# A minibinder against acyl carrier protein phosphodiesterase

Target sequence: MNHLAHTLLAGDDEALQLGGMLGDFVHGTPDPARFAPRVIDGIRLHRAIDVYTDAHAEVLAAKAQLPPPYRRYAGILLDMWFDRSLARDFSHWSGRPLAPFSDDLRALLWRQDALLPPALRRFRAYMDLQGLPAGYADDVILGEALAGIGQRLTRANPLDSALPVLLAQETQLQARFEAFFPELREFARGWIENAGGNTQPVASPGNPLSISPCKQGER

Starting binder: QHLSKDEMKRILKALKRAVIKMIMPGPKIDIDDEDDEEAARHLMSLFFSNGSDSDDDSSSSSSDDEEDELIQRLVRVVSELDEALRQQ

Modelled complex:
Amino acid sequence: MNHLAHTLLAGDDEALQLGGMLGDFVHGTPDPARFAPRVIDGIRLHRAIDVYTDAHAEVLAAKAQLPPPYRRYAGILLDMWFDRSLARDFSHWSGRPLAPFSDDLRALLWRQDALLPPALRRFRAYMDLQGLPAGYADDVILGEALAGIGQRLTRANPLDSALPVLLAQETQLQARFEAFFPELREFARGWIENAGGNTQPVASPGNPLSISPCKQGER
Amino acid sequence: QHLSKDEMKRILKALKRAVIKMIMPGPKIDIDDEDDEEAARHLMSLFFSNGSDSDDDSSSSSSDDEEDELIQRLVRVVSELDEALRQQ
């Protein structure tokens, strides 16, 4: 999923929202000397959402609908397209207005400036210029973002022409998003409850309960 | 001198493109075929990543600080122009 989805699915917790933005910019094990435990939870939630999304039948089917050469880039194309779907009907999915949500997210990134990796600081400037993530509802802005990504790659690629291909499949992609996104919301809600809820039964004295950022049977 | 709404929109678009070009790192990124699906998850971070940037240090040189200040001022100017255009 892309940044609108990750930050909405983080709920009302600003540390989880910040982690949702950091997830694309922090690689490997998040440094506990740099990030508060709840921010690390947000990074791990971001990664869990992407693992769940990649395995989901509706997402796999949506990727298979994209023709070559666009299918090679199906992951980013659908991540951005689903943020468009979310943005264009944001009140339906969230019960919240899009513009204030988007403005509040950018304000959070400014308040947390010292924590931001250089790449996320540059992306924040791009978000301010383009009014992101609300701007993903605008096909001109979406197309410019895809073209910009394509210009960063040494490999010749079709990203500057992807928007018409996505638009040609809009109805089918919308139907898949509407089948997928409620299941993703339930997954993210359950993940947060296990990680943050940690109102475990009364802890045994000899084994303090971990409020570990990832809920698991296994790591 | 006065500008039409359409002329102001073109100037705004040109300014945005110029600032985006200033934000964007110079070196292009080489992505392996086998990593394309996983790399797709990180393409937005790759959009703004500098391959030579340290990931363990947020400290910048004085020339980087000056460039960042210029970029922030330009973003502010663009945002103010965009707001003025919307209020017409």
């Amino acid at each position: 999923m892309n940044h609108l989805a990750h930050t909405l699915l983080a709920g009302d917790d600003e540390a989880l929202q910040l982690g949702g933005m950091l997830g694309d910019f922090v690689h490997g094990t998040p440094d506990p000397a740099r990030f508060a435990p709840r921010v690390i939870d947000g990074i791990r939630l971001h990664r869990a959402i992407d693992v769940y999304t990649d395995a989901h039948a509706e997402v796999l089917a949506a990727k298979a609908q994209l023709p070559p050469p666009y299918r090679r880039y199906a992951g980013i194309l659908l991540d951005m397209w689903f943020d468009r779907s979310l943005a264009r009907d944001f009140s339906h999915w969230s019960g919240r207005p899009l513009a204030p949500f988007s403005d509040d997210l950018r304000a959070l990134l400014w308040r947390q400036d010292a924590l931001l990796p250089p790449a996320l600081r540059r992306f924040r400037a791009y978000m301010d210029l383009q009014g992101l993530p609300a701007g993903y509802a605008d096909d001109v802005i979406l197309g410019e973002a895809l073209a910009g990504i394509g210009q960063r790659l040494t490999r010749a690629n079709p990203l500057d022409s992807a928007l018409p291909v996505l638009l040609a499949q809009e109805t089918q992609l919308q139907a898949r998003f509407e089948a997928f996104f409620p299941e993703l919301r339930e997954f993210a809600r359950g993940w947060i409850e296990n990680a943050g809820g940690n109102t475990q039964p009364v802890a045994s004295p000899g084994n303090p309960l971990s409020i570990s950022p990832c809920k698991q049977g296994e790591r | 001198q006065h500008l039409s709404k359409d002329e102001m929109k073109r100037i705004l678009k040109a300014l945005k493109r110029a600032v985006i070009k200033m934000i964007m790192p110079g070196p292009k990124i080489d992505i392996d075929d086998e990593d394309d699906e996983e790399a797709a998850r990180h393409l937005m971070s790759l959009f703004f990543s500098n391959g030579s940037d340290s990931d363990d240090d947020s400290s910048s040189s004085s020339s980087d600080d000056e460039e960042d200040e210029l970029i922030q001022r330009l973003v502010r100017v663009v945002s103010e122009l965009d707001e003025a255009l919307r209020q017409q």

Nothing here was tested at the bench, and all structures and effects on binding are a model's predictions.

## The helical contacts and the first loop

Step 1 put tyrosine in place of the binder's Phe47 and methionine in place of its Val75. Predicted binding was reduced, so the starting design remained the reference, the best design so far. Phe47, in helix 2, had rested against target Gly148, Ile149 and Arg152, and Val75, in helix 3, against target Asp128 and Leu129. Either larger side chain may have crowded its site, but the variant could not be placed reliably.

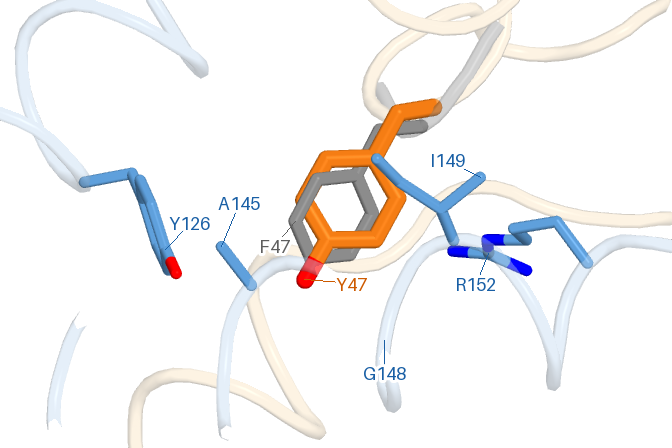
Tyrosine in place of Phe47 near target Gly148, Ile149 and Arg152, with the old side chain gray, the new one orange and target residues blue. The close-ups each come from a single predicted structure, whose polar contacts are dashed; the text counts only contacts that most of the models share.

With threonine in place of Ile23, step 2 was far inferior by the predicted score. This helix 1 isoleucine had lain against target Arg122 and Ala125, its backbone hydrogen-bonded to the arginine. The variant's pose was uncertain, but a smaller, polar side chain probably covered that patch poorly.

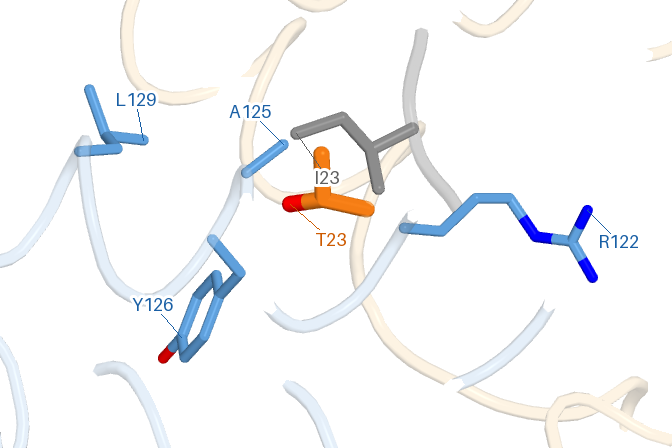
Threonine in place of Ile23, with target Arg122, Ala125 and Tyr126.

Step 3, valine in place of Met24 and tyrosine in place of Arg41, left predicted binding essentially unchanged and was not kept. In the loop, valine met target Arg152, which methionine had only grazed. In helix 2, tyrosine leaned on target Asp50, giving up arginine's salt bridges to target Asp54 and Asp79 but also its unfavorable closeness to target Lys63. These effects may have balanced.

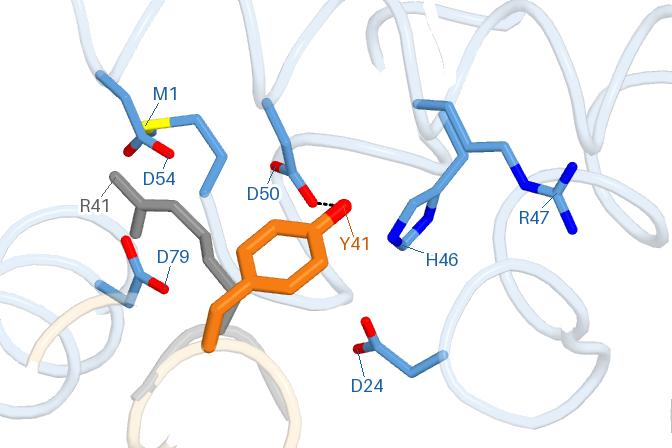
Tyrosine in place of Arg41, with target Asp50, Asp54 and Asp79.

Glutamate in place of Val19 and isoleucine in place of Val78 sharply reduced predicted binding in step 4. The valines, from helices 1 and 3, had both touched target Leu129. A charge beside that leucine was the likelier problem, although the substitutions were not separated and no dependable pose emerged.

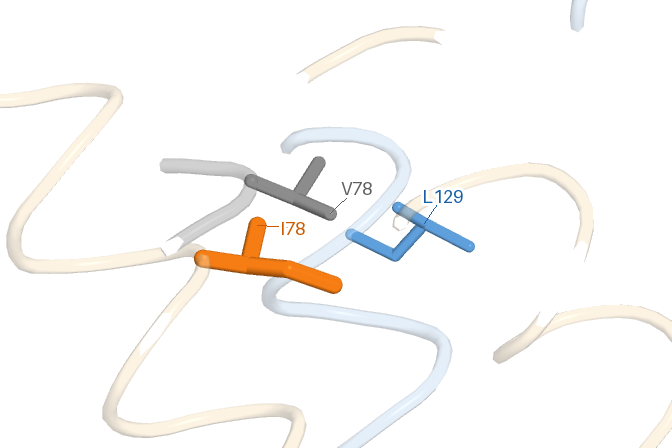
Isoleucine in place of Val78, with target Leu129.

In step 5, methionine in place of Leu43 and proline in place of Phe47 made little difference to predicted binding, and the reference stood. Methionine kept leucine's contact with target Ile76 and exchanged target Ile149 for Leu153. Proline still reached Ile149 but lost target Gly148 and Arg152. The aromatic ring at binder position 47 seemed dispensable.

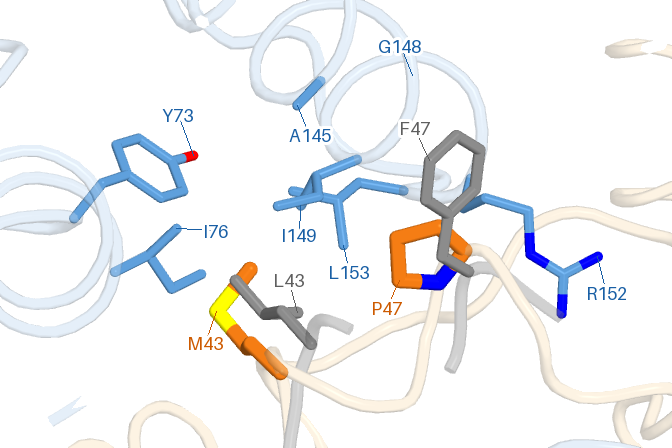
Proline in place of Phe47 and methionine in place of Leu43, with target Ile76, Ile149 and Leu153.

Step 6 tried leucine in place of both Pro25 and Phe48, and predicted binding was reduced. The loop proline had sat against target Arg152, while the helix 2 phenylalanine had nestled among target Ala119, Arg122, Phe123 and Tyr126. A looser loop or an underfilled aromatic pocket could have been responsible; the modelled complex was too uncertain to tell.

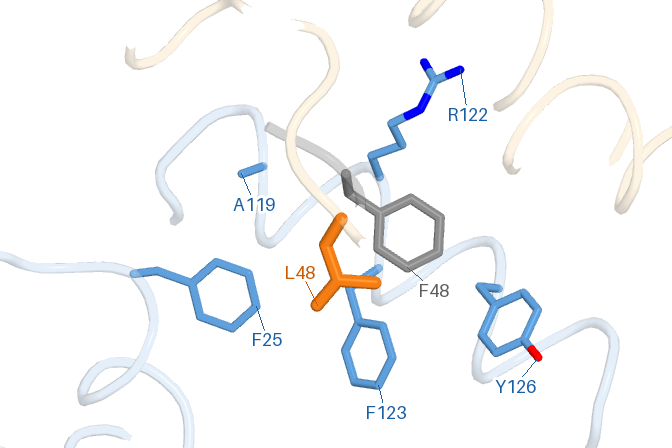
Leucine in place of Phe48, with target Ala119, Arg122, Phe123 and Tyr126.

Lysine in place of Ile23 and aspartate in place of Glu37 made step 7 far inferior by the predicted score, with no trustworthy pose. Glu37, in helix 2, had scarcely reached target Lys63 and Arg71, so suspicion fell on the lysine. Like threonine earlier, it brought polarity to a site that apparently preferred a hydrocarbon, this time with a positive charge near target Arg122.

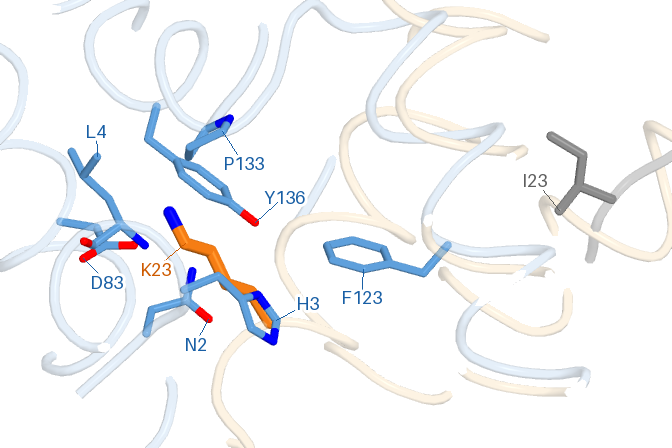
Lysine in place of Ile23, with the variant overlaid on the earlier design's pose and target His3, Phe123 and Tyr136 drawn.

Predicted binding held about level in step 8, with methionine in place of Ile31 and glycine in place of Ala40, and neither was retained. The loop methionine touched target Leu153 as isoleucine had. Glycine gave up most of alanine's contact with target Ile76, perhaps offset by a new salt bridge from binder Arg41 to target Asp50.

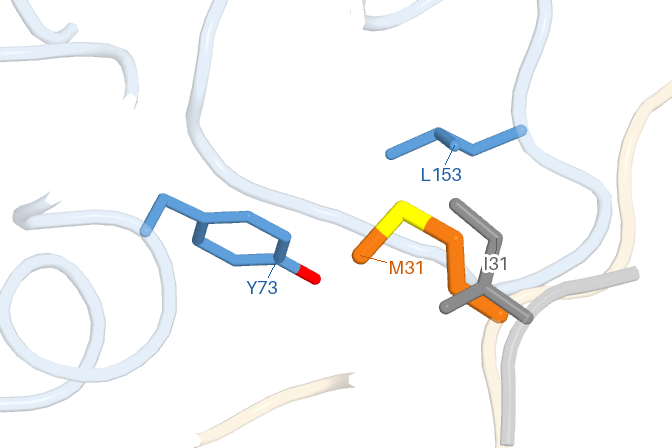
Methionine in place of Ile31, with target Tyr73 and Leu153.

## The faces of helices 2 and 3

Step 9 put tyrosine in place of Met44 and leucine in place of Ser79. Predicted binding improved, and this became the reference. Methionine had contacted target His3, Phe123 and Ile149. Tyrosine kept the first two, added target Asp24 and Phe25, and hydrogen-bonded to target Asn2. A ring with a hydroxyl plausibly suited this partly aromatic, partly polar pocket. Binder position 79 stayed marginal, near target Asp128, so tyrosine was the likelier contributor.

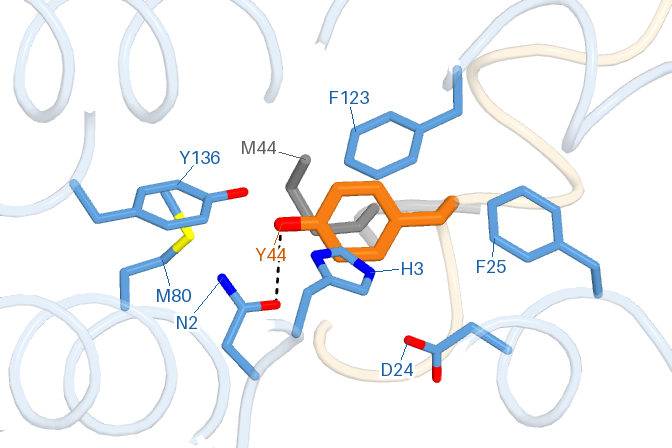
Tyrosine in place of Met44, with target Asn2, His3, Asp24, Phe25 and Phe123.

Lysine in place of Glu38 and methionine in place of Gln72 reduced predicted binding in step 10. Neither residue at binder position 38 held a lasting contact, and methionine lay against target Trp110 just as glutamine had. Contacts elsewhere shifted both ways, leaving no clear explanation.

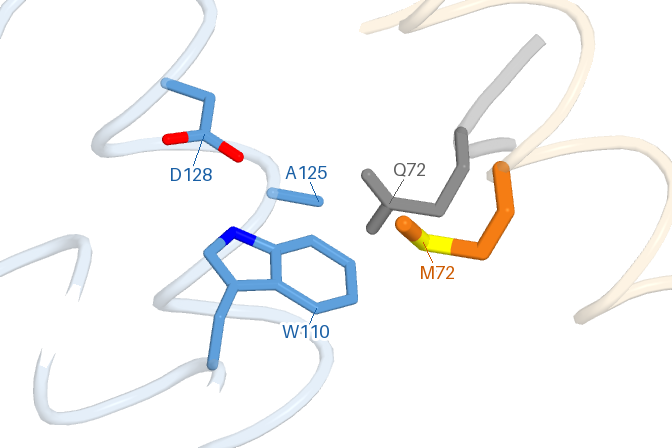
Methionine in place of Gln72, with target Trp110, Ala125 and Asp128.

Step 11, alanine in place of Phe47 alone, was superior by the predicted score and was carried forward. Alanine gave up the ring's packing against target Ile149 and Leu153 but still touched target Arg152 and kept the backbone hydrogen bond to it. Binder Met24 gained contact with target Gly148. Less bulk may have let the surfaces settle together, consistent with proline being tolerated and the tyrosine variant faring poorly.

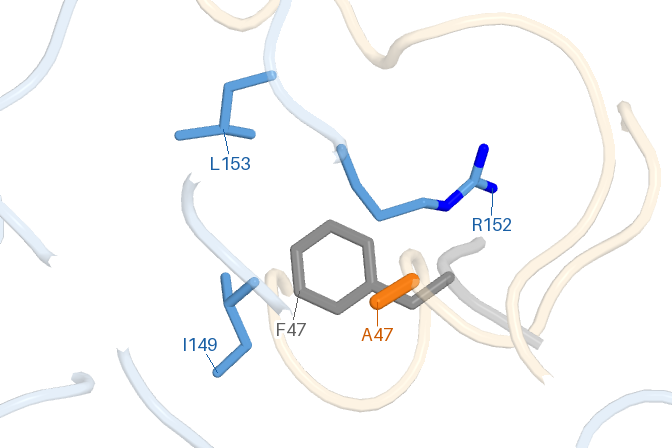
Alanine in place of Phe47, with target Ile149, Arg152 and Leu153.

Predicted binding improved again in step 12, with arginine in place of Asn50 and threonine in place of Val75, and both joined the reference. Asparagine had only skimmed target Arg122; the longer arginine lay against it, despite the like charges of that residue and target Arg152. Threonine kept valine's contact with target Leu129 and traded target Asp128 for Ala125. Binder Lys16 also gained a hydrogen bond to the Leu129 backbone. Neither substitution could be credited alone.

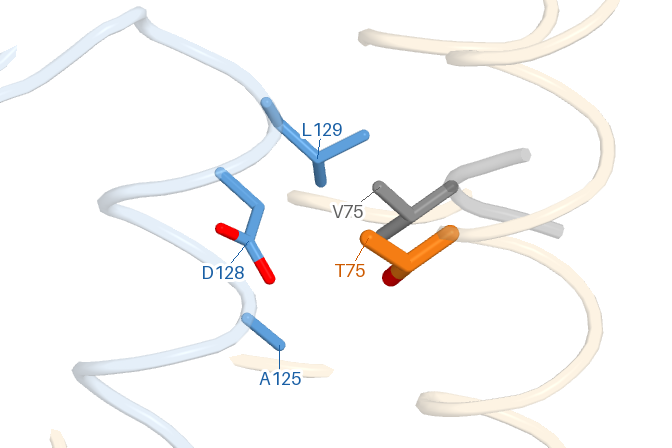
Threonine in place of Val75, with target Ala125, Asp128 and Leu129.

## The second loop and helix 2

Step 13 put leucine in place of Arg50 and lysine in place of Arg76, and was inferior by the predicted score. Leucine still touched target Arg122 without the charge repulsion, and lysine, in helix 3, made fuller contact with target Trp110. Those changes did not explain the decline, although binder Leu43 and Ala47 lost some packing elsewhere.

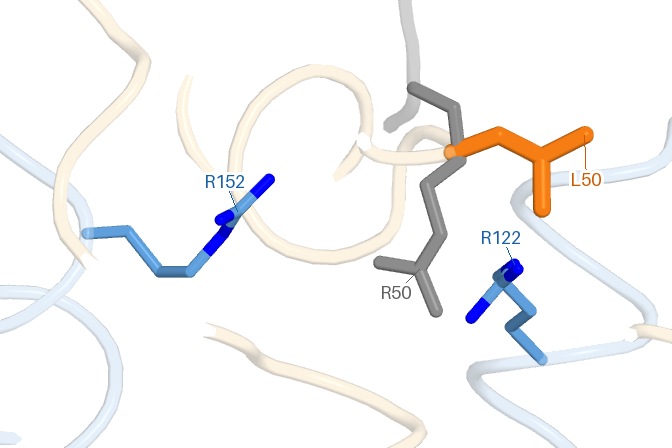
Leucine in place of Arg50, with target Arg122 and Arg152.

In step 14, glycine in place of Arg41 and lysine in place of Ile71 greatly reduced predicted binding. Arginine's salt bridges to target Asp50 and Asp54 vanished, and lysine lost isoleucine's faint contact with target Ala125. Since tyrosine had been tolerated at binder position 41, lost bulk or helix stability may have mattered more than charge. The lysine could also have contributed.

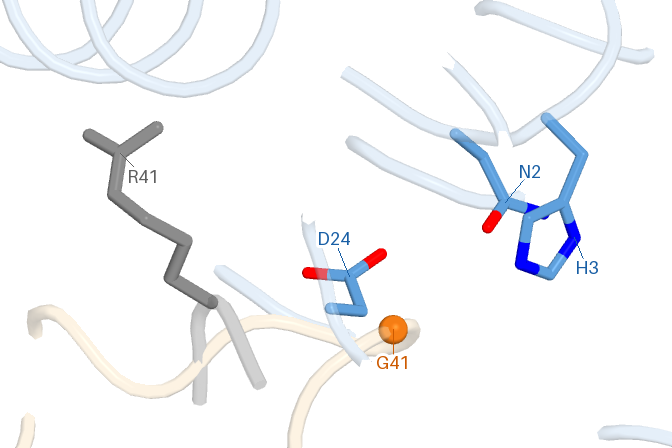
Glycine in place of Arg41, with the old binder overlaid on the new pose and target Asn2, His3 and Asp24 drawn.

Tyrosine in place of Asp32 and alanine in place of Arg50 reduced predicted binding in step 15. Binder position 32 only brushed target Arg155, before and after. Alanine hardly reached target Arg122, which also lost its bonds to binder Asp53 and the backbone of binder Phe48, though it gained others. Both replacements of Arg50 had now accompanied a decline, suggesting that its long, polar side chain was useful, but neither was tried alone.

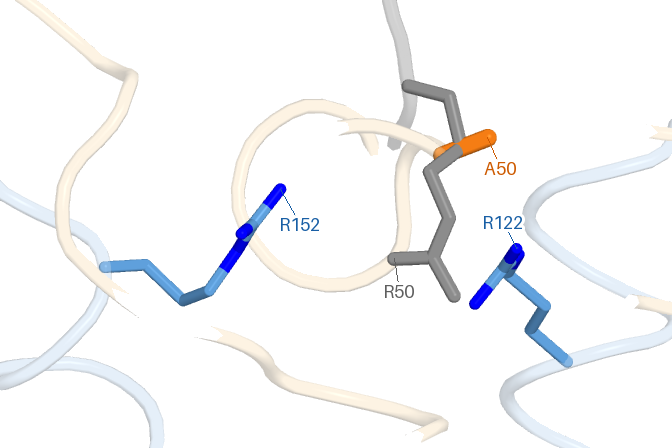
Alanine in place of Arg50, with target Arg122 and Arg152.

Step 16, with tyrosine in place of Glu38 and methionine in place of Ala40, improved predicted binding and became the reference. Where glutamate had found no stable partner, tyrosine rested on target His27 and hydrogen-bonded to it. Methionine kept alanine's contact with target Tyr73 and extended to target Arg72. Both helix 2 substitutions seemed to widen the interface, and either could have supplied the gain.

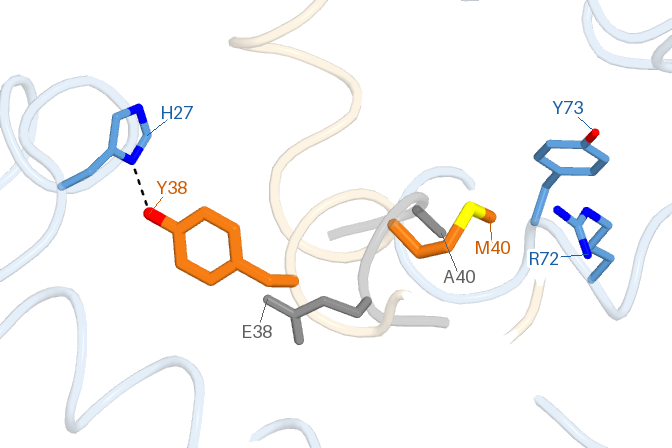
Methionine in place of Ala40 and tyrosine in place of Glu38, with target His27, Arg72 and Tyr73.

## The junction of helix 1 and the first loop

With alanine in place of Lys21 and leucine in place of Met24, step 17 was inferior by the predicted score. Lysine's slight contact with target Gln151 disappeared. Leucine made a backbone hydrogen bond to target Arg152 but lost methionine's packing against target Tyr126, Gly148 and Arg152.

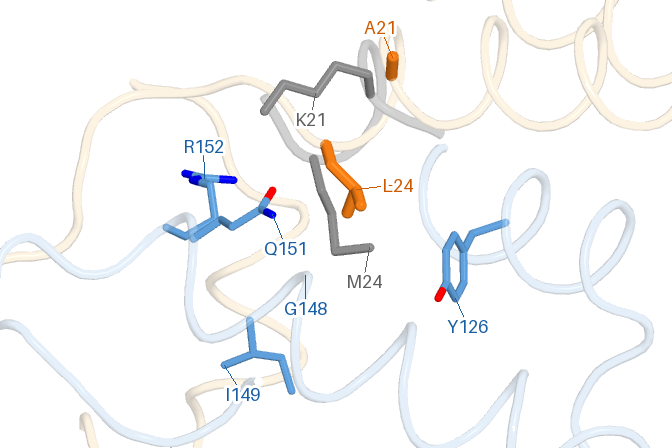
Leucine in place of Met24 and alanine in place of Lys21, with target Tyr126, Gly148, Gln151 and Arg152.

Step 18 tested leucine in place of Met24 by itself; predicted binding was about unchanged, and the reference stayed. Leucine now preserved methionine's packing and added a backbone hydrogen bond to target Gln151. This implicated alanine at binder position 21, alone or combined with leucine, in the previous decline. Lys21 may have helped position the loop despite its meager target contact.

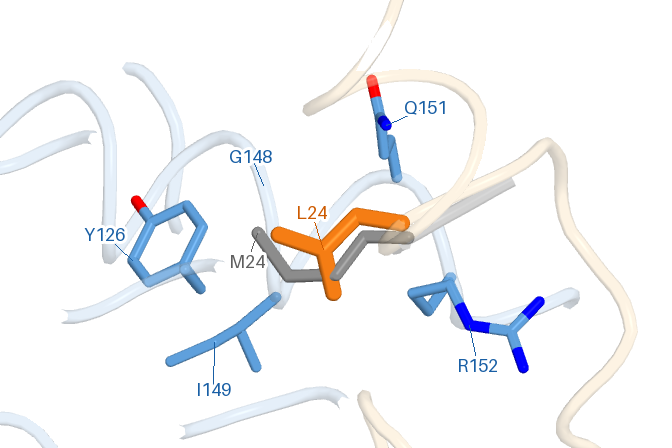
Leucine in place of Met24, with target Tyr126, Gly148, Gln151 and Arg152.

## The whole interface

The best design came from step 16 and carried Tyr38, Met40, Tyr44, Ala47, Arg50, Thr75 and Leu79. Its predicted binding was greatly improved over the start, and its interface was modelled with confidence.

Final binder: QHLSKDEMKRILKALKRAVIKMIMPGPKIDIDDEDDEYAMRHLYSLAFSRGSDSDDDSSSSSSDDEEDELIQRLTRVVLELDEALRQQ

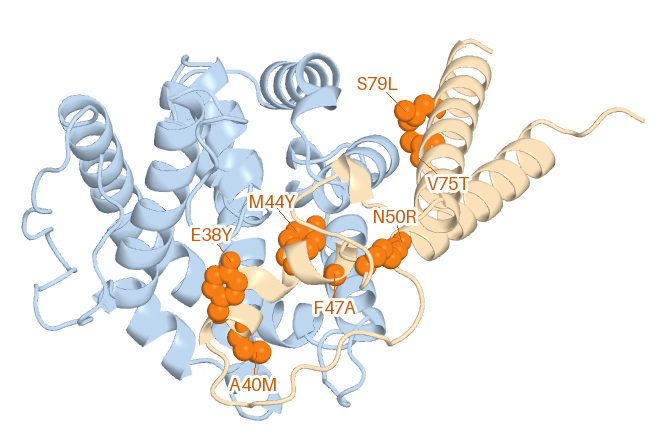
The final complex, with the target pale blue, the binder pale orange and side chains that differ from the start as orange spheres.

The predictions favored an interface built around helix 2, with aromatic residues at binder positions 44 and 48. In the final model, Tyr44 sat among target His3, Ile76, Met80 and Phe123 and hydrogen-bonded to target Tyr136, while Phe48 lay beside target Phe123 and Tyr126. Binder position 47 did best with a small side chain, and position 41 with a substantial one, such as arginine facing the target's aspartates. Tyr38 and Met40 together extended this face to target His27 and Arg72.

Around that center, the models favored hydrophobic Ile23 against target Ala125 and Tyr126, and the binder's small, branched Val19, Thr75 and Val78 around target Leu129. The first loop held target Arg152 and Thr154 largely through backbone hydrogen bonds, with methionine or leucine acceptable at binder position 24. Binder Lys21 and Arg50 appeared worth keeping.

The predictions argued most directly against a polar residue at binder position 23 and an aromatic ring at 47. With less certainty, because these came in paired substitutions, they also disfavored glutamate at 19, glycine at 41 and leucine at 25 or 48.